# Designing a nanobody against a ComEA family DNA-binding protein from Cyanobacteriota

Target sequence: MGQWRSRLDPVRARLLRDPYGRLQSLAEVPIAAELGIRIDVNRARVDDWLRLPGLSIHQARMLENLTRSGLQFYGLEDLAAALGLTAQALQPLAPLLQFCYYDPESGFSTRRIALNQATVGQLMTLPGMQQPWAEAIAAERRRRRFVSLADFQARLSVPPEWMACWMHYLWM

Starting nanobody, numbered sequentially along the chain: QVQLVESGGGLVQAEGSLRLSCLVSGDYDSEPSTGWYRQAPGKQREFVARIRYDGDTGYADSVRGRFTISKDNSKKTLYLQMGSLQPEDTAVYYCRLLGDGDYWGQGTQVTVSS

Folding the sequences together gives this model.
């Protein structure tokens, strides 16, 4: 299993050697997403944005300034409007983008976790999450992607009280 | 334009230390992040360390605990303190600034002899 990844995926090797470098093309987005590369849109710094192919430093600075001033992006349409682009133009980047809400009245950040794409580390940010449970989620979705929150609950036997809490932080 | 000039490389024995310097000229506003990369003979360039404008650091696993990145904003100088050097650290070390473009220095040779 790991043998074919070493020999057949030089993009993967390059991304591991340079975890902060810009992606060279949109074709690299799925590989970057598999490696767990994500941009937290509402907290991203200029150098996080500059990882995306085709974004200028002026666009990156503008996006950071907007979120520092209190604006929050809720989806591709919001981000596209800020960039003067269509949402369709941003679709190829969507696997790398996370749209987490941050409560301005709280000192705690609230992130929406993409259930089918999140790393174990990202899953660990869910309230009360434990390492073995996060690893079980990652293993189970590798077998078959979750099709709904109900599917997730059933396949992992998530207790209802945990599901009621976590559903506010999960994104499909 | 941004210019990056590395210095401080040289020949050192295993277990020795070196400090690399990188002078950054041109862009004096906020720099998003700066870092060090290296290229060993016959290998591709790889990440070593980075530091953001607010001091946040990141290191490659191969150098964590042995190397320390730092900067002096008043001198516009980036540093890499390299300790416990081994022959496998032999490489050309490059300074990188990620700004309006992707800027690299000319490189400085570090050679670690056994």
């Amino acid at each position: 299993m790991g043998q074919w990844r070493s020999r057949l995926d030089p993009v993967r090797a390059r991304l591991l050697r340079d975890p902060y470098g810009r992606l060279q093309s949109l074709a690299e987005v799925p590989i970057a997403a598999e490696l767990g590369i994500r941009i937290d849109v509402n907290r991203a710094r200029v150098d996080d944005w500059l990882r995306l192919p085709g974004l200028s430093i002026h666009q990156a600075r503008m996006l950071e300034n907007l979120t520092r001033s209190g604006l929050q992006f809720y989806g591709l349409e919001d981000l596209a409007a800020a960039l003067g682009l269509t949402a369709q133009a941003l679709q190829p980047l969507a696997p790398l983008l996370q749209f987490c809400y941050y409560d301005p009245e709280s000192g705690f950040s609230t992130r929406r976790i993409a259930l089918n794409q999140a790393t174990v580390g990202q899953l660990m940010t869910l309230p009360g999450m434990q390492q073995p449970w996060a690893e079980a989620i990652a293993a189970e979705r590798r077998r078959r992607r979750f099709v709904s929150l109900a599917d997730f609950q059933a396949r992992l036997s998530v207790p209802p009280e945990w599901m009621a809490c976590w559903m506010h932080y999960l994104w499909m | 334009q941004v210019q990056l000039v590395e210095s401080g490389g040289g020949l050192v024995q295993a277990e020795g230390s070196l400090r690399l310097s990188c002078l950054v000229s041109g862009d004096y506003d906020s720099e998003p992040s700066t870092g060090w990369y290296r290229q060993a003979p016959g290998k591709q360039r790889e990440f070593v360390a980075r530091i953001r404008y607010d001091g946040d650091t990141g290191y490659a696993d191969s150098v964590r605990g042995r190397f320390t990145i730092s900067k002096d904003n008043s001198k516009k100088t980036l540093y890499l303190q390299m300790g416990s050097l081994q022959p496998e650290d032999t490489a050309v070390y490059y300074c990188r600034l990620l700004g309006d473009g992707d800027y690299w220095g000319q490189g400085t040779q570090v050679t670690v002899s056994s």

All structures and binding effects described here are computed predictions, not laboratory measurements.

## Round 1: G58→Y

I'm tempted to drop G58→Y from the panel. Would that mean missing a better binder?

No, drop it; predicted binding falls far below that of the template, the best design so far. The binder's G58, in CDR2, only grazes target Y20, and the tyrosine variant yields no reliable pose. There may be too little room here for a ring.

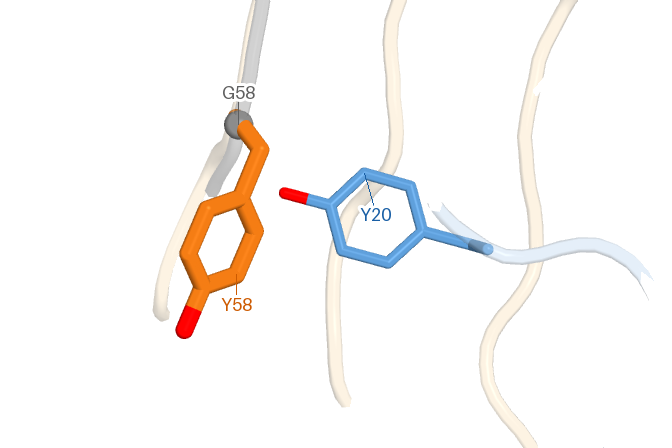
G58→Y laid onto the template's pose near target Y20, with the old residue gray, the new one orange and the target's residues blue. Each close-up shows one of several predicted models, with close polar atoms joined by dashes; a bond that most other predictions lack is treated as absent in the text.

## Round 2: S30→L

Does S30→L make this nanobody a weaker binder of the target?

No, predicted binding is about the same, and the template stays. In CDR1, serine brushes target R61, while leucine hydrogen-bonds to it through the backbone, which needs no particular side chain. Binder S33 loses its hydrogen bond to target D47, perhaps cancelling the gain.

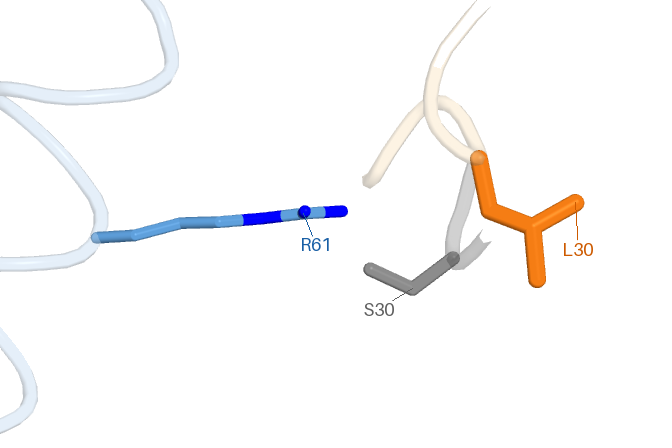
S30→L beside target R61.

## Round 3: S33→K

Does the S33→K variant bind the target more tightly than the template?

No; it is predicted to bind far more weakly. Binder S33, in CDR1, rests against target D47 and hydrogen-bonds to it. Lysine offers a complementary charge, yet no dependable pose emerges, suggesting that this close contact suits a short side chain.

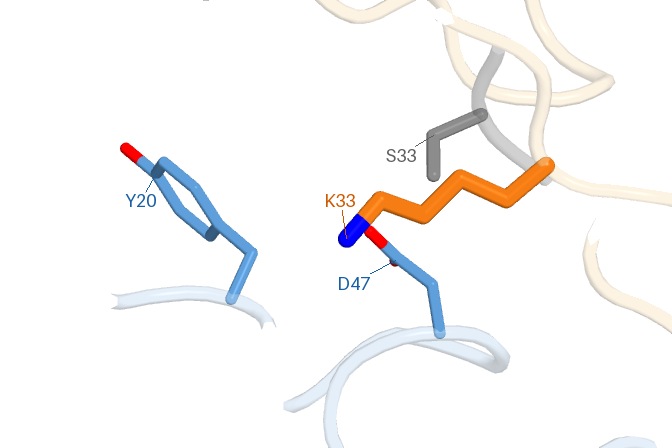
S33→K with target Y20 and D47.

## Round 4: R52→Y

Would you rate R52→Y as positive, negative or null for affinity?

Strongly negative, by prediction. Binder R52, in CDR2, forms salt bridges with target D47 and D48 and lies against target R45 despite their like charges. With tyrosine, the complex cannot be placed with confidence. A neutral ring probably cannot replace a positive charge at this acidic patch.

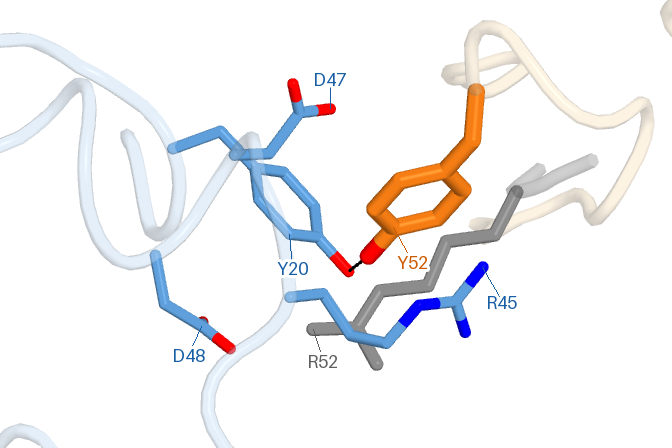
R52→Y with target Y20, R45, D47 and D48.

## Round 5: Y53→W

Would I miss a better binder by leaving out Y53→W?

No, expected binding drops sharply. Binder Y53, in CDR2, hydrogen-bonds to R68 on a target helix, while the tryptophan variant has no trustworthy pose. Tryptophan is bulkier and lacks the hydroxyl, so the site may need a polar tip at just the distance tyrosine provides.

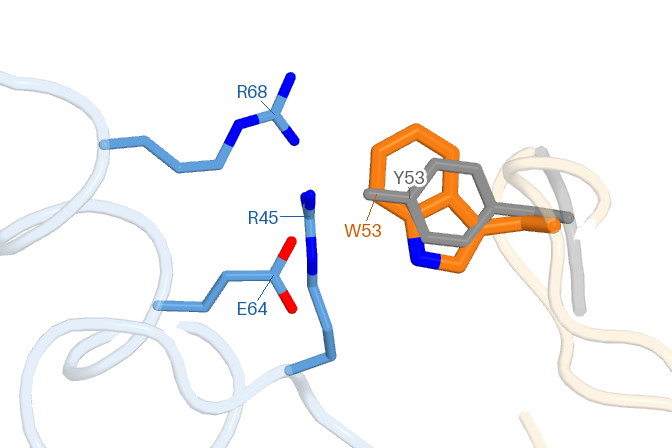
Y53→W with target R45, E64 and R68.

## Round 6: T34→Q

Does T34→Q weaken the nanobody's hold on the target?

No, it is predicted to strengthen it, and this variant becomes the template. Neither threonine nor glutamine at this CDR1 position makes steady contact with the target, and binder Q44 loses its hydrogen bond to target R17. The contacts do not explain the gain.

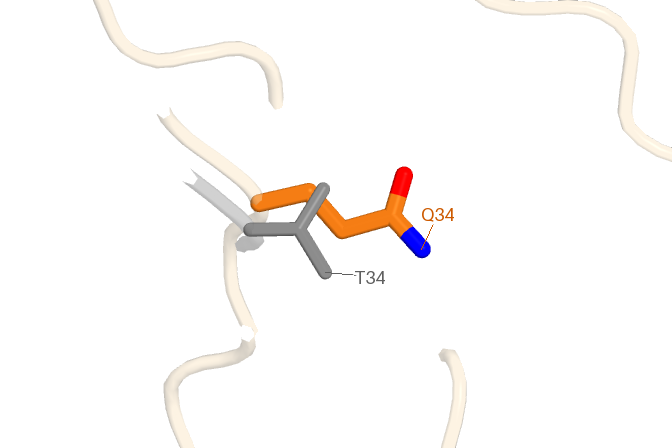
T34→Q, with no target residue close enough to draw.

## Round 7: D100→K

Is binding tighter with D100→K than with the current template?

No; modelled binding is much weaker. Binder D100, in CDR3, lies against target I57 and hydrogen-bonds to its backbone. Lysine leaves the complex without a convincing pose. Aspartate can accept a hydrogen bond from a backbone amide and a lysine side chain cannot, which may account for the loss.

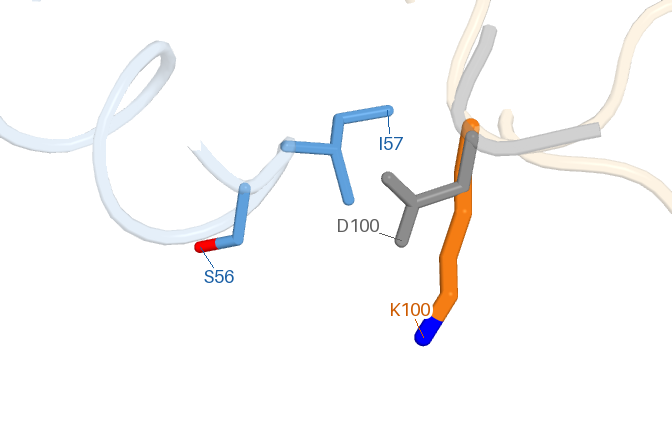
D100→K laid onto the template's pose, with target S56 and I57.

## Round 8: D100→L

Is D100→L positive, negative or null for affinity?

Negative, most likely, as modelled. Leucine still touches target I57 but gives up the backbone hydrogen bond, and the pose shifts. Binder E31 gains a salt bridge with target R45, and binder Q44 bonds to target R17 again. However, binder S33 stops packing against target D47, binder R45 loses its backbone hydrogen bond to target R17, and binder R50 loses its bond to target Y20. Hydrophobic contact alone seems unable to hold this loop in place.

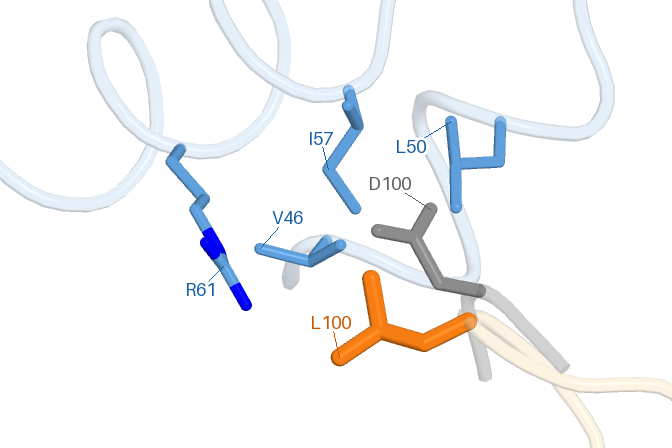
D100→L with the old binder laid onto the new pose, near target V46, L50, I57 and R61.

## Round 9: D54→Q

Suppose I cut D54→Q from the panel. Do I lose a better binder?

No, cut it; computed binding declines steeply. Binder D54, in CDR2, forms a salt bridge with target R45, whereas neutral glutamine hydrogen-bonds to target E64 instead. Binder Q44 regains its bond to target R17, but the bonds from binder R45 to target R17 and binder R50 to target Y20 disappear. The negative charge probably matters, especially with binder R52 so close to target R45.

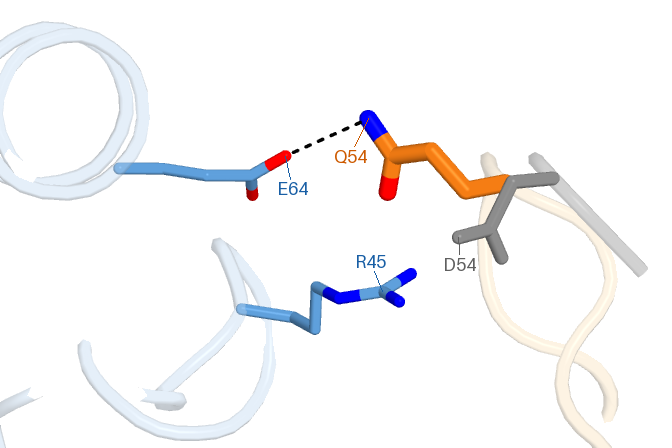
D54→Q with the old binder laid onto the new pose, near target R45 and E64.

## Round 10: G101→D

Does G101→D make for a weaker binder?

No, a stronger one by prediction, and it joins T34→Q in the template. This CDR3 position has no steady target contact before or after, but nearby binder L98 now packs against target Y20. Replacing a flexible glycine may settle the loop into a more useful shape.

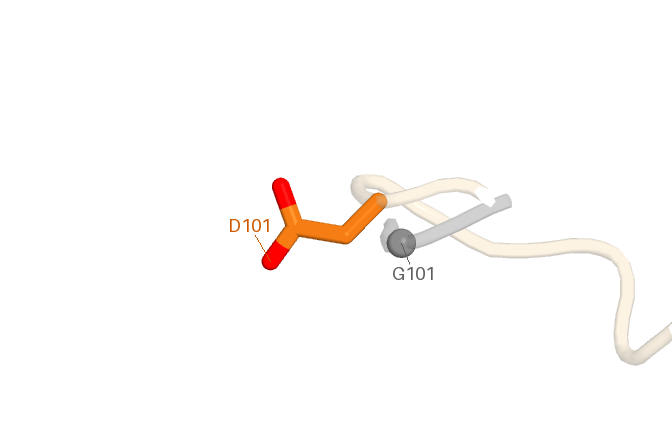
G101→D, with no target residue near enough to show.

## Round 11: G58→Y

On the template carrying T34→Q + G101→D, does G58→Y give tighter binding?

No; predicted binding is weaker. Here the binder's glycine has no steady target contact, and tyrosine packs against target Y20. Binder R50 trades its hydrogen bond to Y20 for a salt bridge with target D48, while binder Y53 loses its bonds to target E64 and R68. The ring appears to gain its contact by disturbing the rest of CDR2.

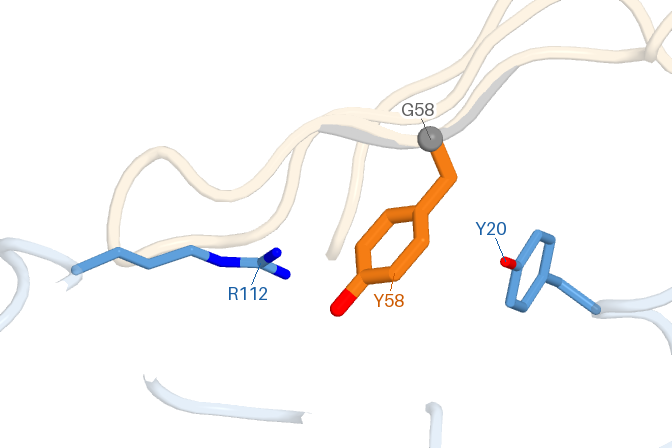
G58→Y with the old binder laid onto the new pose, near target Y20 and R112.

## Round 12: R96→L

How does R96→L rate for affinity: positive, negative or null?

Negative, the prediction says. Binder R96, in CDR3, forms a salt bridge with target D18, while leucine makes no steady contact. Binder G99 and D102 pick up polar contacts with target R22, and binder R52 packs against target D47. Against that, binder F47 loses its backbone pairing with target R17, binder Y53 its bond to target R68, and binder L98 its contact with target Y20. The salt bridge probably helps secure the target loop around D18.

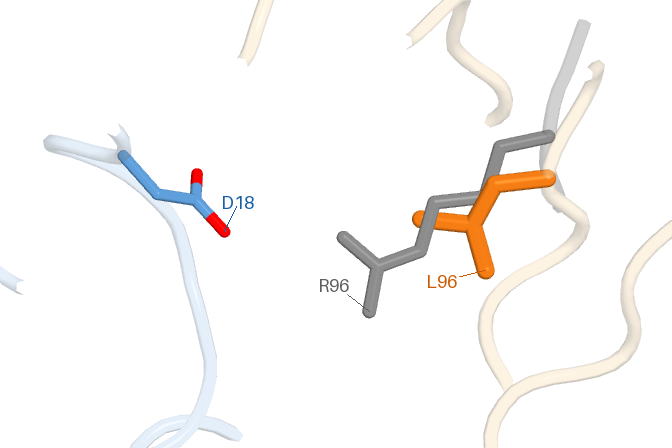
R96→L beside target D18.

## Round 13: G99→S

I'm inclined to skip G99→S. Would a better binder slip past me?

Yes, keep it; it is predicted to bind better and enters the template. Glycine at this CDR3 position lightly touches target R22, L50 and I57, and serine brushes only L50 and I57. No new contact explains the gain, though a less flexible loop might.

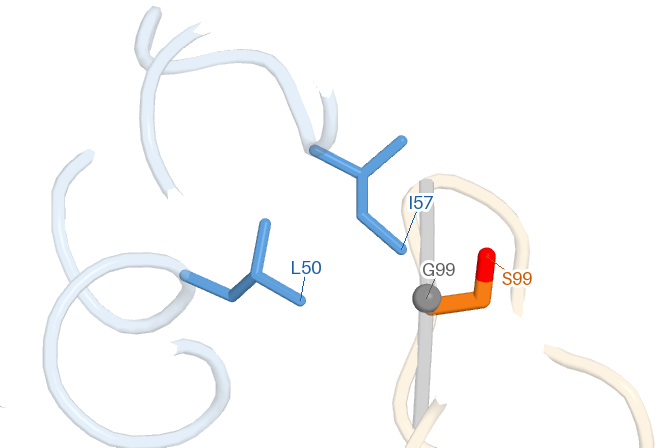
G99→S with target L50 and I57.

## Round 14: Y53→S

Is the nanobody a weaker binder with Y53→S?

Yes, far weaker in the prediction. Binder Y53 hydrogen-bonds to target E64 and R68 in this template, and serine makes no steady contact. Binder Q44 recovers its bond to target R17, but binder R45 loses its own, and binder R50's bond and L98's packing with target Y20 both go. Taken with the tryptophan result, this suggests that the site needs both tyrosine's reach and its hydroxyl.

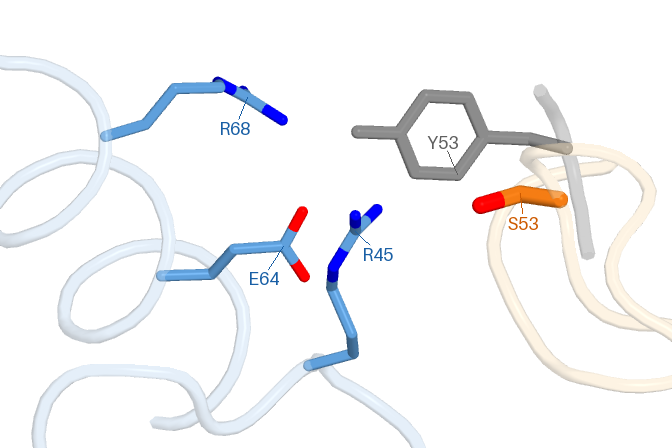
Y53→S with target R45, E64 and R68.

## Round 15: G58→Y

With G99→S also in the template, does the G58→Y variant bind more tightly?

No; binding is expected to be much weaker. Tyrosine again packs against target Y20 where glycine has no steady contact, and binder R50 again switches from Y20 to target D48. Binder Y53 loses its bond to target R68, and binder L98 comes away from Y20. The ring seems to compete with the residues already engaging Y20.

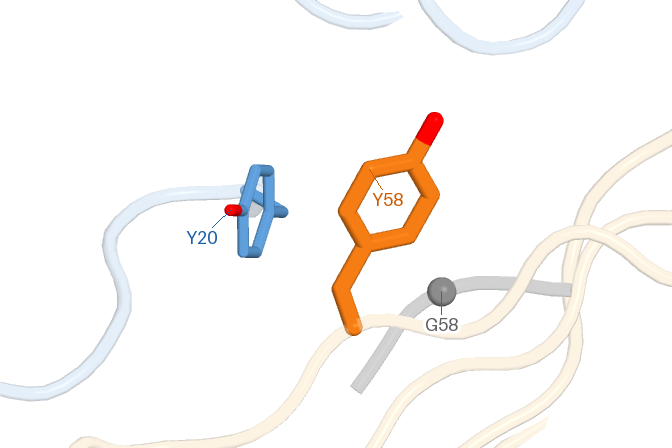
G58→Y beside target Y20.

## Round 16: D102→W

Would you call D102→W positive, negative or null for affinity?

Heavily negative, as computed. Binder D102, in CDR3, has no steady target contact. Tryptophan lies against target G21 and R22, but binder L98 loses its packing on target Y20. The added bulk, or the lost charge near R22, may unsettle the loop.

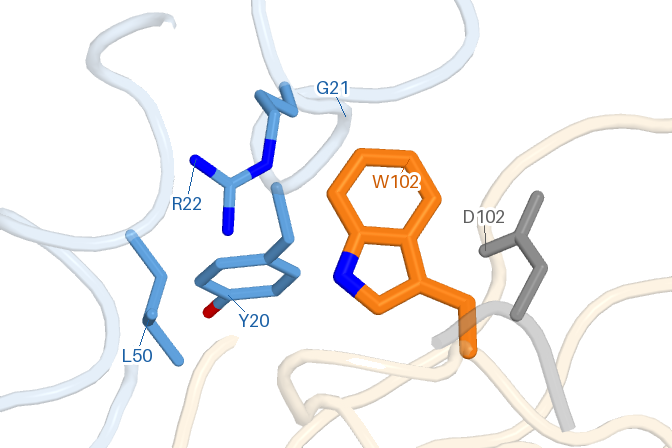
D102→W with target Y20, G21, R22 and L50.

## The resulting design: T34→Q + G99→S + G101→D

Which design comes out best?

The template from round 13, which has a confidently modelled interface and is predicted to bind far better than the starting nanobody.

Final sequence: QVQLVESGGGLVQAEGSLRLSCLVSGDYDSEPSQGWYRQAPGKQREFVARIRYDGDTGYADSVRGRFTISKDNSKKTLYLQMGSLQPEDTAVYYCRLLSDDDYWGQGTQVTVSS

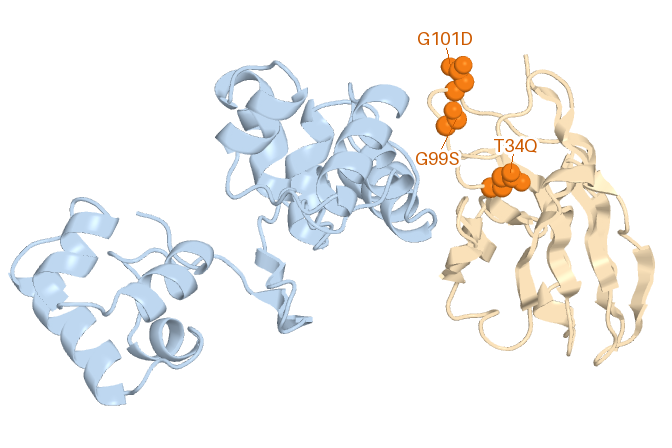
The whole final complex, with the target pale blue, the binder pale orange and the side chains that differ from the start as orange spheres.

## What does this target want from a binder?

The predictions favor matched charges. Binder R50 and R52 meet target D47, with R52 also reaching D48. Binder D54 pairs with target R45, and binder R96 with target D18. Binder D100 pairs with target R22 and hydrogen-bonds to the backbone of target I57. Binder D29 and E31 form salt bridges with target R61, though neither is tested by mutation.

They also favor a small polar side chain at binder position 33, against target D47, and tyrosine at binder position 53, reaching target E64 and R68. The target's R17 to Y20 stretch is held by backbone bonds from binder R45 and F47 to R17, a hydrogen bond from binder Y37 to D18, and packing of binder F47, R50 and L98 around Y20.

The predicted gains come from glutamine at binder position 34 and from replacing the CDR3 glycines at 99 and 101 with serine and aspartate. None adds a direct contact of its own, so they may act through loop shape. The predictions argue against removing the charge at binder positions 52, 54, 96 or 100, and against large rings at 58 or 102, where new packing comes at the cost of existing contacts.